Researcher: The target is nitrogen regulatory protein P-II 1, with this sequence: MKKIDAIIKPFKLDDVREALAEVGITGMTVTEVKGFGRQKGHTELYRGAEYMVDFLPKVKIEIVVPDDIVDTCVDTIIRTAQTGKIGDGKIFVFDVARVIRIRTGEEDDAAI

The starting antibody Fv is: VH: QVQLVQSGAEVKKPGASVKVSCKASGYTFTDYFMNWMRQAPGQGLEWMGWIDSRRGFTTYADKFQGRVTFTLDTSISTAYMELSRLRSDDTAVYYCARTDMLDTDPIAAFDIWGQGTLVTVSS VL: DVVMTQSPLSLPVTLGQPASISCRSSQSSSDSGDVIELHWYLQKPGQSPQLLIYLVSNRFSGVPDRFSGSGSGTDFTLKISRVEAEDVGVYYCMQADGDTNTFGQGTKLEIK

Folding the sequences together gives this model.
Amino acid sequence: MKKIDAIIKPFKLDDVREALAEVGITGMTVTEVKGFGRQKGHTELYRGAEYMVDFLPKVKIEIVVPDDIVDTCVDTIIRTAQTGKIGDGKIFVFDVARVIRIRTGEEDDAAI
Amino acid sequence: QVQLVQSGAEVKKPGASVKVSCKASGYTFTDYFMNWMRQAPGQGLEWMGWIDSRRGFTTYADKFQGRVTFTLDTSISTAYMELSRLRSDDTAVYYCARTDMLDTDPIAAFDIWGQGTLVTVSS
Amino acid sequence: DVVMTQSPLSLPVTLGQPASISCRSSQSSSDSGDVIELHWYLQKPGQSPQLLIYLVSNRFSGVPDRFSGSGSGTDFTLKISRVEAEDVGVYYCMQADGDTNTFGQGTKLEIK
Repeated sequence: MKKIDAIIKPFKLDDVREALAEVGITGMTVTEVKGFGRQKGHTELYRGAEYMVDFLPKVKIEIVVPDDIVDTCVDTIIRTAQTGKIGDGKIFVFDVARVIRIRTGEEDDAAI
Repeated sequence: QVQLVQSGAEVKKPGASVKVSCKASGYTFTDYFMNWMRQAPGQGLEWMGWIDSRRGFTTYADKFQGRVTFTLDTSISTAYMELSRLRSDDTAVYYCARTDMLDTDPIAAFDIWGQGTLVTVSS
Repeated sequence: DVVMTQSPLSLPVTLGQPASISCRSSQSSSDSGDVIELHWYLQKPGQSPQLLIYLVSNRFSGVPDRFSGSGSGTDFTLKISRVEAEDVGVYYCMQADGDTNTFGQGTKLEIK
């Protein structure tokens, strides 16, 4: 089992969700985040407070999938989220030691 | 030396198709996106879309959606643009240009352009 | 739909004098959660376009320091501090936004 974390541009969220549903992924967690990377960071003062104008809104999608569909999911996310511009984001693939469904106690493939 | 060399000029009739090639040399082909632009005589530049040279994913500008196809032959570091159902207002110089995929200090612009390919559509 | 408006469209300049070209976008790149990607190209007579300025203000390799770019939001400017004969051609701005790239109409710089 693998966990896939995808950090993508916010306007791509609906497209990625739909594309993942088409390949059989219907369960996911979404988190609103801010990213910094390719833009020079700088600080602006507002009412005596300092803030970071170089952090841009992103979304993080988290899914847990069987090993045999990881490459399909990764390719789906890239194809759908990619604009070829700065800030397209990144995908992280993690090994998952255990998955346990809280409601039933089902484990691993039965829990996902 | 880094360069993009395009195929030669073409003369086509309305309703035909044209396929322009863009051969890359002097750099790793799959490390750059390939873009296509055109320029009608006496007019400005128009972006047609791009292809991910690594995975083959494409984005087409709305104006060309359904008429244009981008393809690759990575074994010879070559990108192709095919435009179908040609009309007289498709007469233009067609350009390829690359965009980097760098994480650190990206240019993100079209840093190297092909020499252009004149496509003339006339009856 | 993004529209890029350049001003002026025709720019006759005396050798050694400064030149300034304006580029205005109908919508900001920041609406897409992106870095501001605004680039300037020069097309010399009979040649392919060449990159001058990338990401608003960075000079591309080999571009003389008499060229400078500035701007933010929707308003951008290319300046040439002292026009030389080799600067003749058509200048284009381009904004990368969302899934699209949009060129301005071009500004033809001529020596008068």

Modeller: Every structure and effect described here comes from a computed prediction, not a measurement.

Researcher: Numbering sequentially along each chain, the first trial is H:P106L, in the binder's CDR-H3. What does it do?

Modeller: It is predicted to be neutral. H:Pro106 rests against target Ile86, whereas the leucine only grazes that residue and target Arg38. Elsewhere, H:Trp50 loses its packing against target Gly84. These losses seem to cost little, but with nothing gained, the starting sequence remains the working design.

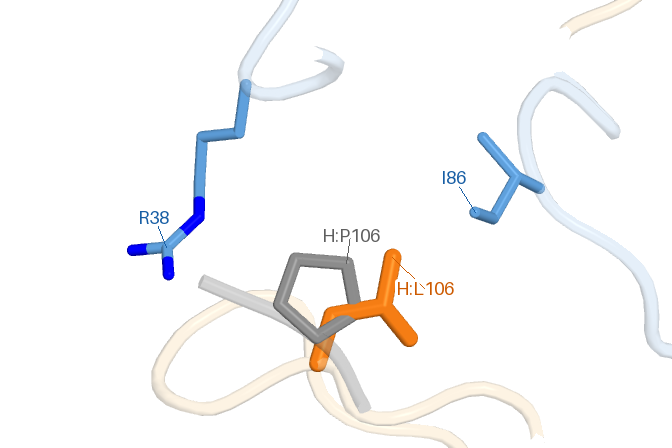
H:P106L beside target Arg38 and Ile86, with the old side chain in gray, the new one in orange and target residues in blue. Here and below, any dashes link polar atoms that lie close in one sampled model; only those that persist from model to model count as bonds in the text.

Researcher: What about H:F33T in CDR-H1 together with L:E37T in CDR-L1?

Modeller: Predicted affinity falls sharply, and neither mutation is kept. In the working design, H:Phe33 lies against target Gly84, while L:Glu37 packs against target Ile86 and hydrogen-bonds to its backbone. Threonine is shorter than either and may fail to reach this loop. The variant cannot be placed reliably on the target, however, and the two effects cannot be separated.

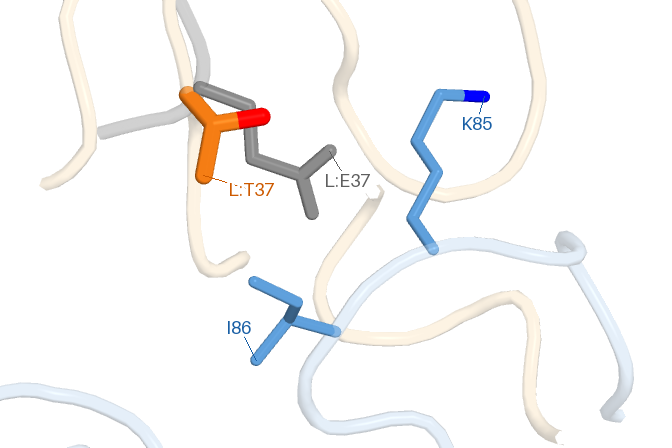
L:E37T near target Lys85 and Ile86, with the variant overlaid on the working design's pose.

Researcher: The next trial pairs H:D52T in CDR-H2 with L:N101Q in CDR-L3.

Modeller: That pair is predicted to be strongly deleterious and is dropped. H:Asp52 sits against target Gln82 and hydrogen-bonds to it, while L:Asn101 only brushes target Lys85. A carboxylate is a good acceptor for a glutamine amide, so losing the aspartate is a plausible cause. That remains an inference, since both residues change and the variant has no dependable bound structure.

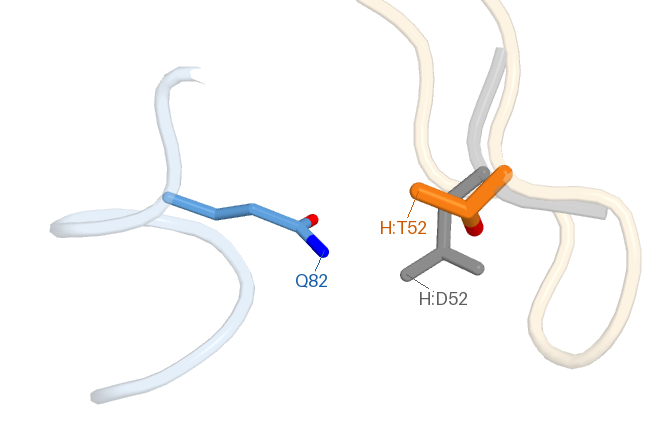
H:D52T beside target Gln82, with the variant superimposed on the working design's pose.

Researcher: How does H:R55N in CDR-H2 fare with L:D97H in CDR-L3?

Modeller: The variant is predicted to bind far worse, so the working design stands. H:Arg55 reaches a target helix, forming a salt bridge with Asp75 and packing against Ile78. Asparagine has neither the charge nor the length to do the same. L:Asp97 has only marginal contact with target Lys85, but its replacement could also matter. Where the new side chains sit is uncertain.

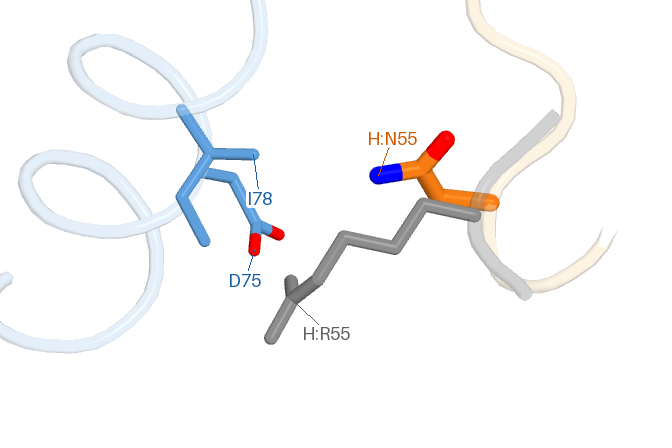
H:R55N with target Asp75 and Ile78, shown with the variant laid onto the working design's pose.

Researcher: And L:G33F on its own, in CDR-L1?

Modeller: Predicted affinity is about unchanged. L:Gly33 lies at the fringe of target Leu56, Pro57 and Lys58, and the new phenylalanine settles against Pro57. Aromatic rings often pair well with proline, yet this added contact brings no evident advantage. The glycine stays.

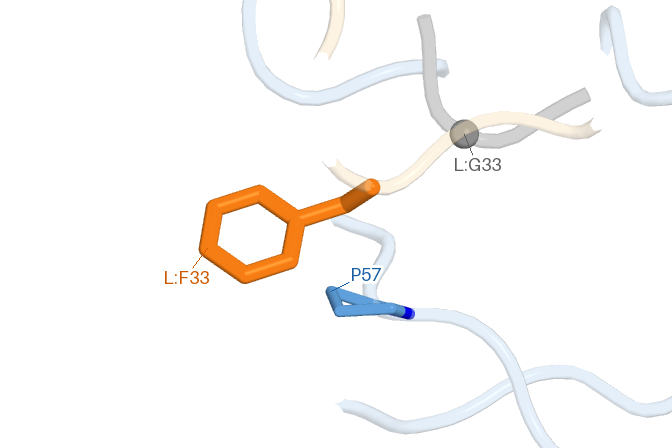
L:G33F next to target Pro57.

Researcher: What happens with H:F57S in CDR-H2?

Modeller: It is predicted to be neutral and is not carried forward. H:Phe57 covers Ile78 and Arg79 on the target helix. Serine gives up that packing and hydrogen-bonds to target Gln82, and the binder shifts on the target. The polar contact and the shift may compensate for the missing ring.

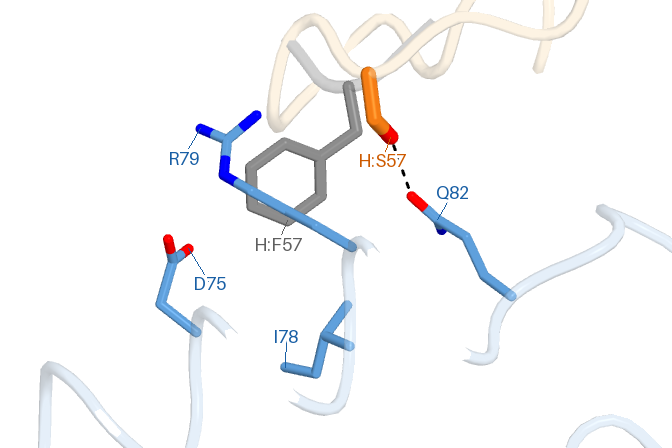
H:F57S among target Asp75, Ile78, Arg79 and Gln82.

Researcher: Suppose H:T99Q in CDR-H3 is combined with L:E37M.

Modeller: Together they are predicted neither to strengthen nor to weaken binding, so the working design is unchanged. H:Thr99 hardly reaches target Gly84, but the longer glutamine hydrogen-bonds to its backbone. L:Met37 loses the glutamate's hydrogen bond to the target Ile86 backbone and packs against Lys85 and Ile86. A gain may be offsetting a loss. Alternatively, length may matter more than charge at L:37, which would also fit the threonine trial, though neither trial isolates that position.

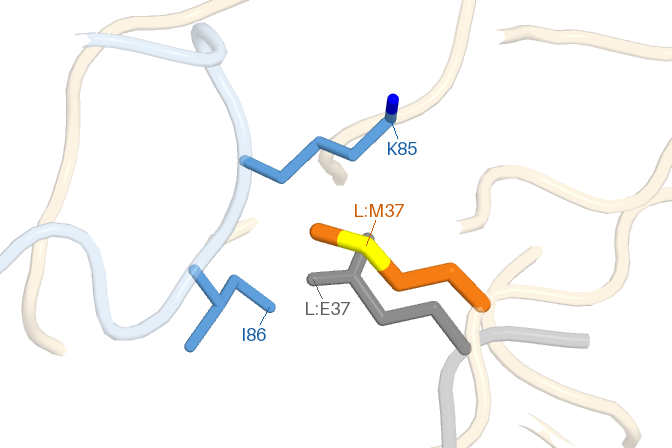
L:E37M alongside target Lys85 and Ile86.

Researcher: What does H:R55N do when its partner is L:G33E?

Modeller: This combination is predicted to destabilize the complex and is set aside. It removes the arginine that engages target Asp75 and Ile78, and adds a charge where L:Gly33 skirts target Leu56, Pro57 and Lys58. No trustworthy binding arrangement emerges, so the new contacts are unknown. Both variants carrying H:R55N lose ground, which suggests that the arginine matters, although each has a second mutation.

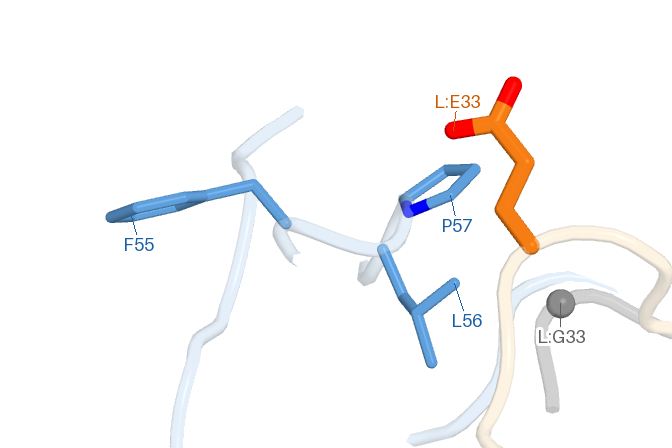
L:G33E near target Phe55, Leu56 and Pro57, with the variant overlaid on the working design's pose.

Researcher: How about H:D103S in CDR-H3 with L:G98A in CDR-L3?

Modeller: They are predicted to weaken binding greatly, and both are discarded. H:Asp103 lies against target Arg38 and forms salt bridges with it and Lys90, which an uncharged serine cannot replace. L:Gly98 hydrogen-bonds through its backbone to target Lys85, a bond that alanine could in principle keep. Chemistry therefore points toward the lost charge, but the variant's placement is too uncertain to confirm that or to clear the alanine.

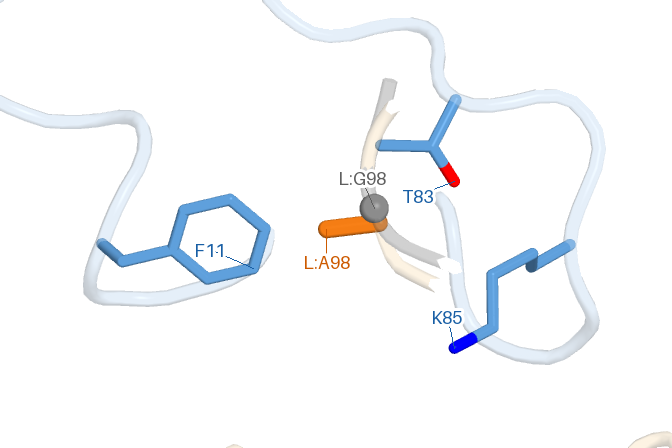
L:G98A with target Phe11, Thr83 and Lys85.

Researcher: What is the effect of L:D97L alone?

Modeller: It is predicted to be beneficial, and it enters the working design. Like the aspartate, the leucine barely meets target Lys85, so the local contacts do not explain the gain. Elsewhere, L:Asn58 now packs against target Lys40. The effect may be indirect, perhaps through a small adjustment in how the light chain sits.

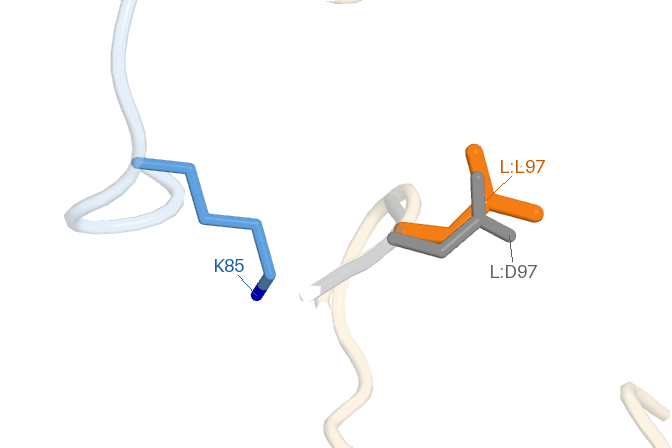
L:D97L beside target Lys85.

Researcher: The next trial changes two heavy-chain aromatics, with H:F33Y in CDR-H1 and H:W50Q in CDR-H2.

Modeller: Predicted affinity rises, and both mutations are carried forward. H:Tyr33 keeps the ring against target Gly84 and adds packing and a hydrogen bond with target Gln82. H:Gln50 gives up the tryptophan's broad contact with target Gln82, Thr83 and Gly84, but preserves the hydrogen bond to the Thr83 backbone, as an amide can donate much like an indole NH. This polar stretch of loop may favor well-placed hydrogen bonds over bulk, though the credit belongs to the pair.

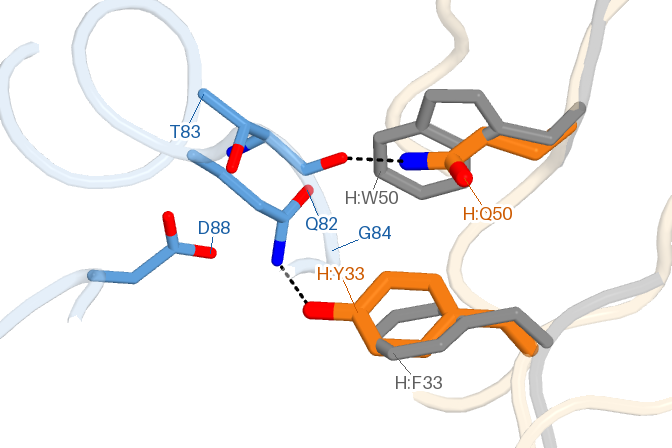
H:W50Q and H:F33Y with target Gln82, Thr83, Gly84 and Asp88.

Researcher: What does L:L55Y do in CDR-L2?

Modeller: The variant is predicted to bind worse, so the leucine is retained. In the working design, L:Leu55 nestles against target Gly41 and Ile86. Tyrosine still contacts Ile86 but meets target His42 in place of Gly41. That exchange does not clearly account for the loss; possibly the larger, rigid ring fits less well between these target segments.

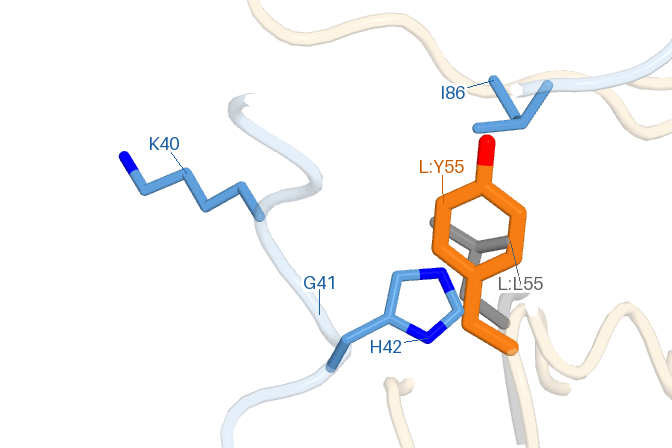
L:L55Y among target Lys40, Gly41, His42 and Ile86.

Researcher: And L:D34E in CDR-L1 together with L:G98Q?

Modeller: The pair is predicted to stabilize the complex, and both join the working design. L:Glu34 keeps the salt bridge to target Lys9 and, with its extra methylene, also packs against it. L:Gln98 retains the backbone hydrogen bond to target Lys85 and lays its side chain against target Phe11. Neighboring L:Asp99 gains contact with Phe11 too.

The likely benefit is extra packing with the polar bonds intact, although neither mutation is isolated. Glycine is evidently not required at L:98, which adds to the suspicion that H:D103S hurts the earlier alanine variant.

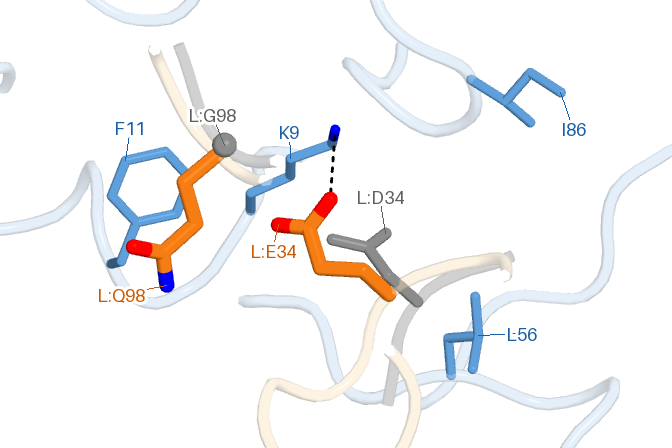
L:G98Q and L:D34E with target Lys9, Phe11, Leu56 and Ile86.

Researcher: What if L:E34D restores the aspartate while L:D99I changes CDR-L3?

Modeller: Predicted affinity falls, and the working design keeps its residues. The shorter L:Asp34 only skims target Lys9 and Leu56, with no salt bridge. L:Ile99 maintains packing against target Phe11 but cannot pair with target Lys12 as L:Asp99 does. Losing charge pairing with these lysines is a reasonable explanation. Since L:Asp34 does bridge to Lys9 in earlier designs, its reach appears to depend on its surroundings.

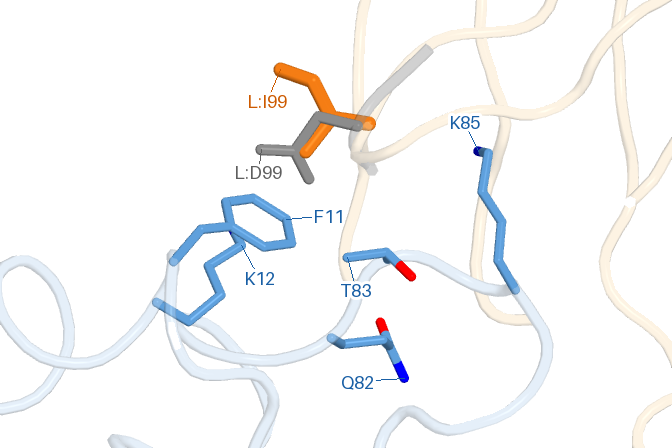
L:D99I with target Phe11, Lys12, Gln82, Thr83 and Lys85.

Researcher: How does L:L97A fare with L:D99W?

Modeller: It is predicted to be strongly deleterious as a pair, and neither is adopted. L:Ala97 remains at the margin of target Lys85, as the leucine is. L:Trp99 packs against target Phe11, but the salt bridge to target Lys12 disappears, and L:Gln98 loses its backbone hydrogen bond to Lys85. The changes in size on either side of L:Gln98 may distort the loop. Both hydrophobic replacements of L:Asp99 suggest that contact with Phe11 cannot make up for the charge, though neither comes alone.

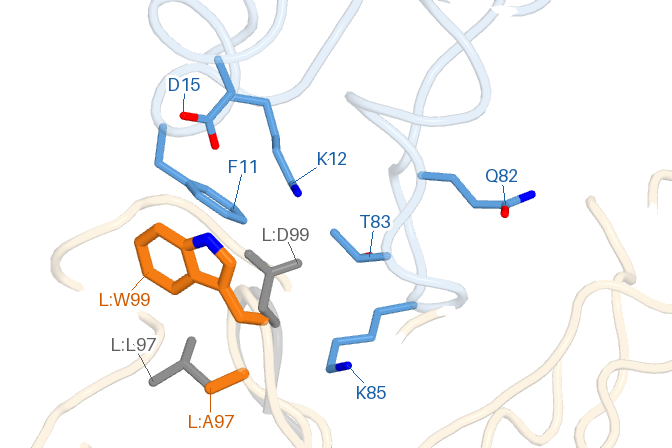
L:D99W and L:L97A with target Phe11, Lys12, Asp15, Gln82, Thr83 and Lys85.

Researcher: Which design is best overall?

Modeller: It is the working design carrying H:F33Y, H:W50Q, L:D34E, L:D97L and L:G98Q. It is predicted to bind far better than the start, and its interface is modelled with confidence. Its sequence is: VH: QVQLVQSGAEVKKPGASVKVSCKASGYTFTDYYMNWMRQAPGQGLEWMGQIDSRRGFTTYADKFQGRVTFTLDTSISTAYMELSRLRSDDTAVYYCARTDMLDTDPIAAFDIWGQGTLVTVSS VL: DVVMTQSPLSLPVTLGQPASISCRSSQSSSDSGEVIELHWYLQKPGQSPQLLIYLVSNRFSGVPDRFSGSGSGTDFTLKISRVEAEDVGVYYCMQALQDTNTFGQGTKLEIK

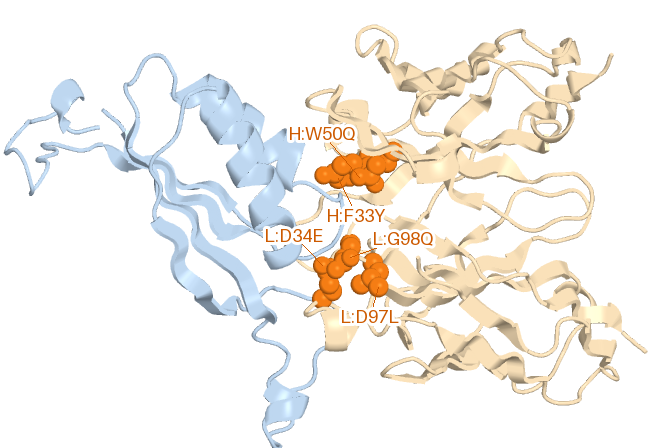
The whole final complex, with the target in pale blue, the binder in pale orange and the side chains that differ from the start as orange spheres.

Researcher: What does this target want from a binder?

Modeller: The predictions favor hydrogen bonds and close packing along the target loop from Gln82 to Ile86. H:Tyr33 and H:Asp52 bond to Gln82, H:Gln50 to the Thr83 backbone, and the backbones of L:Gln98 and L:Thr100 to Lys85. Target Ile86 is surrounded by compact nonpolar residues, namely H:Pro106, H:Ala108, L:Val35 and L:Leu55, along with the long side chain of L:Glu37.

Around that loop, they favor complementary charges: L:Glu34 for target Lys9, L:Asp99 for Lys12, H:Asp103 for Lys90 and H:Arg55 for Asp75. Glutamine at L:98 adds packing against target Phe11, and leucine is preferred to aspartate at L:97 despite little direct contact. Serine at H:57, leucine at H:106 and phenylalanine at L:33 are tolerated without predicted gain.

The predictions argue against tyrosine at L:55. With less certainty, because the evidence comes from paired mutations, they also argue against threonine at H:33, H:52 or L:37, and against giving up the charges at H:55, H:103 and L:99.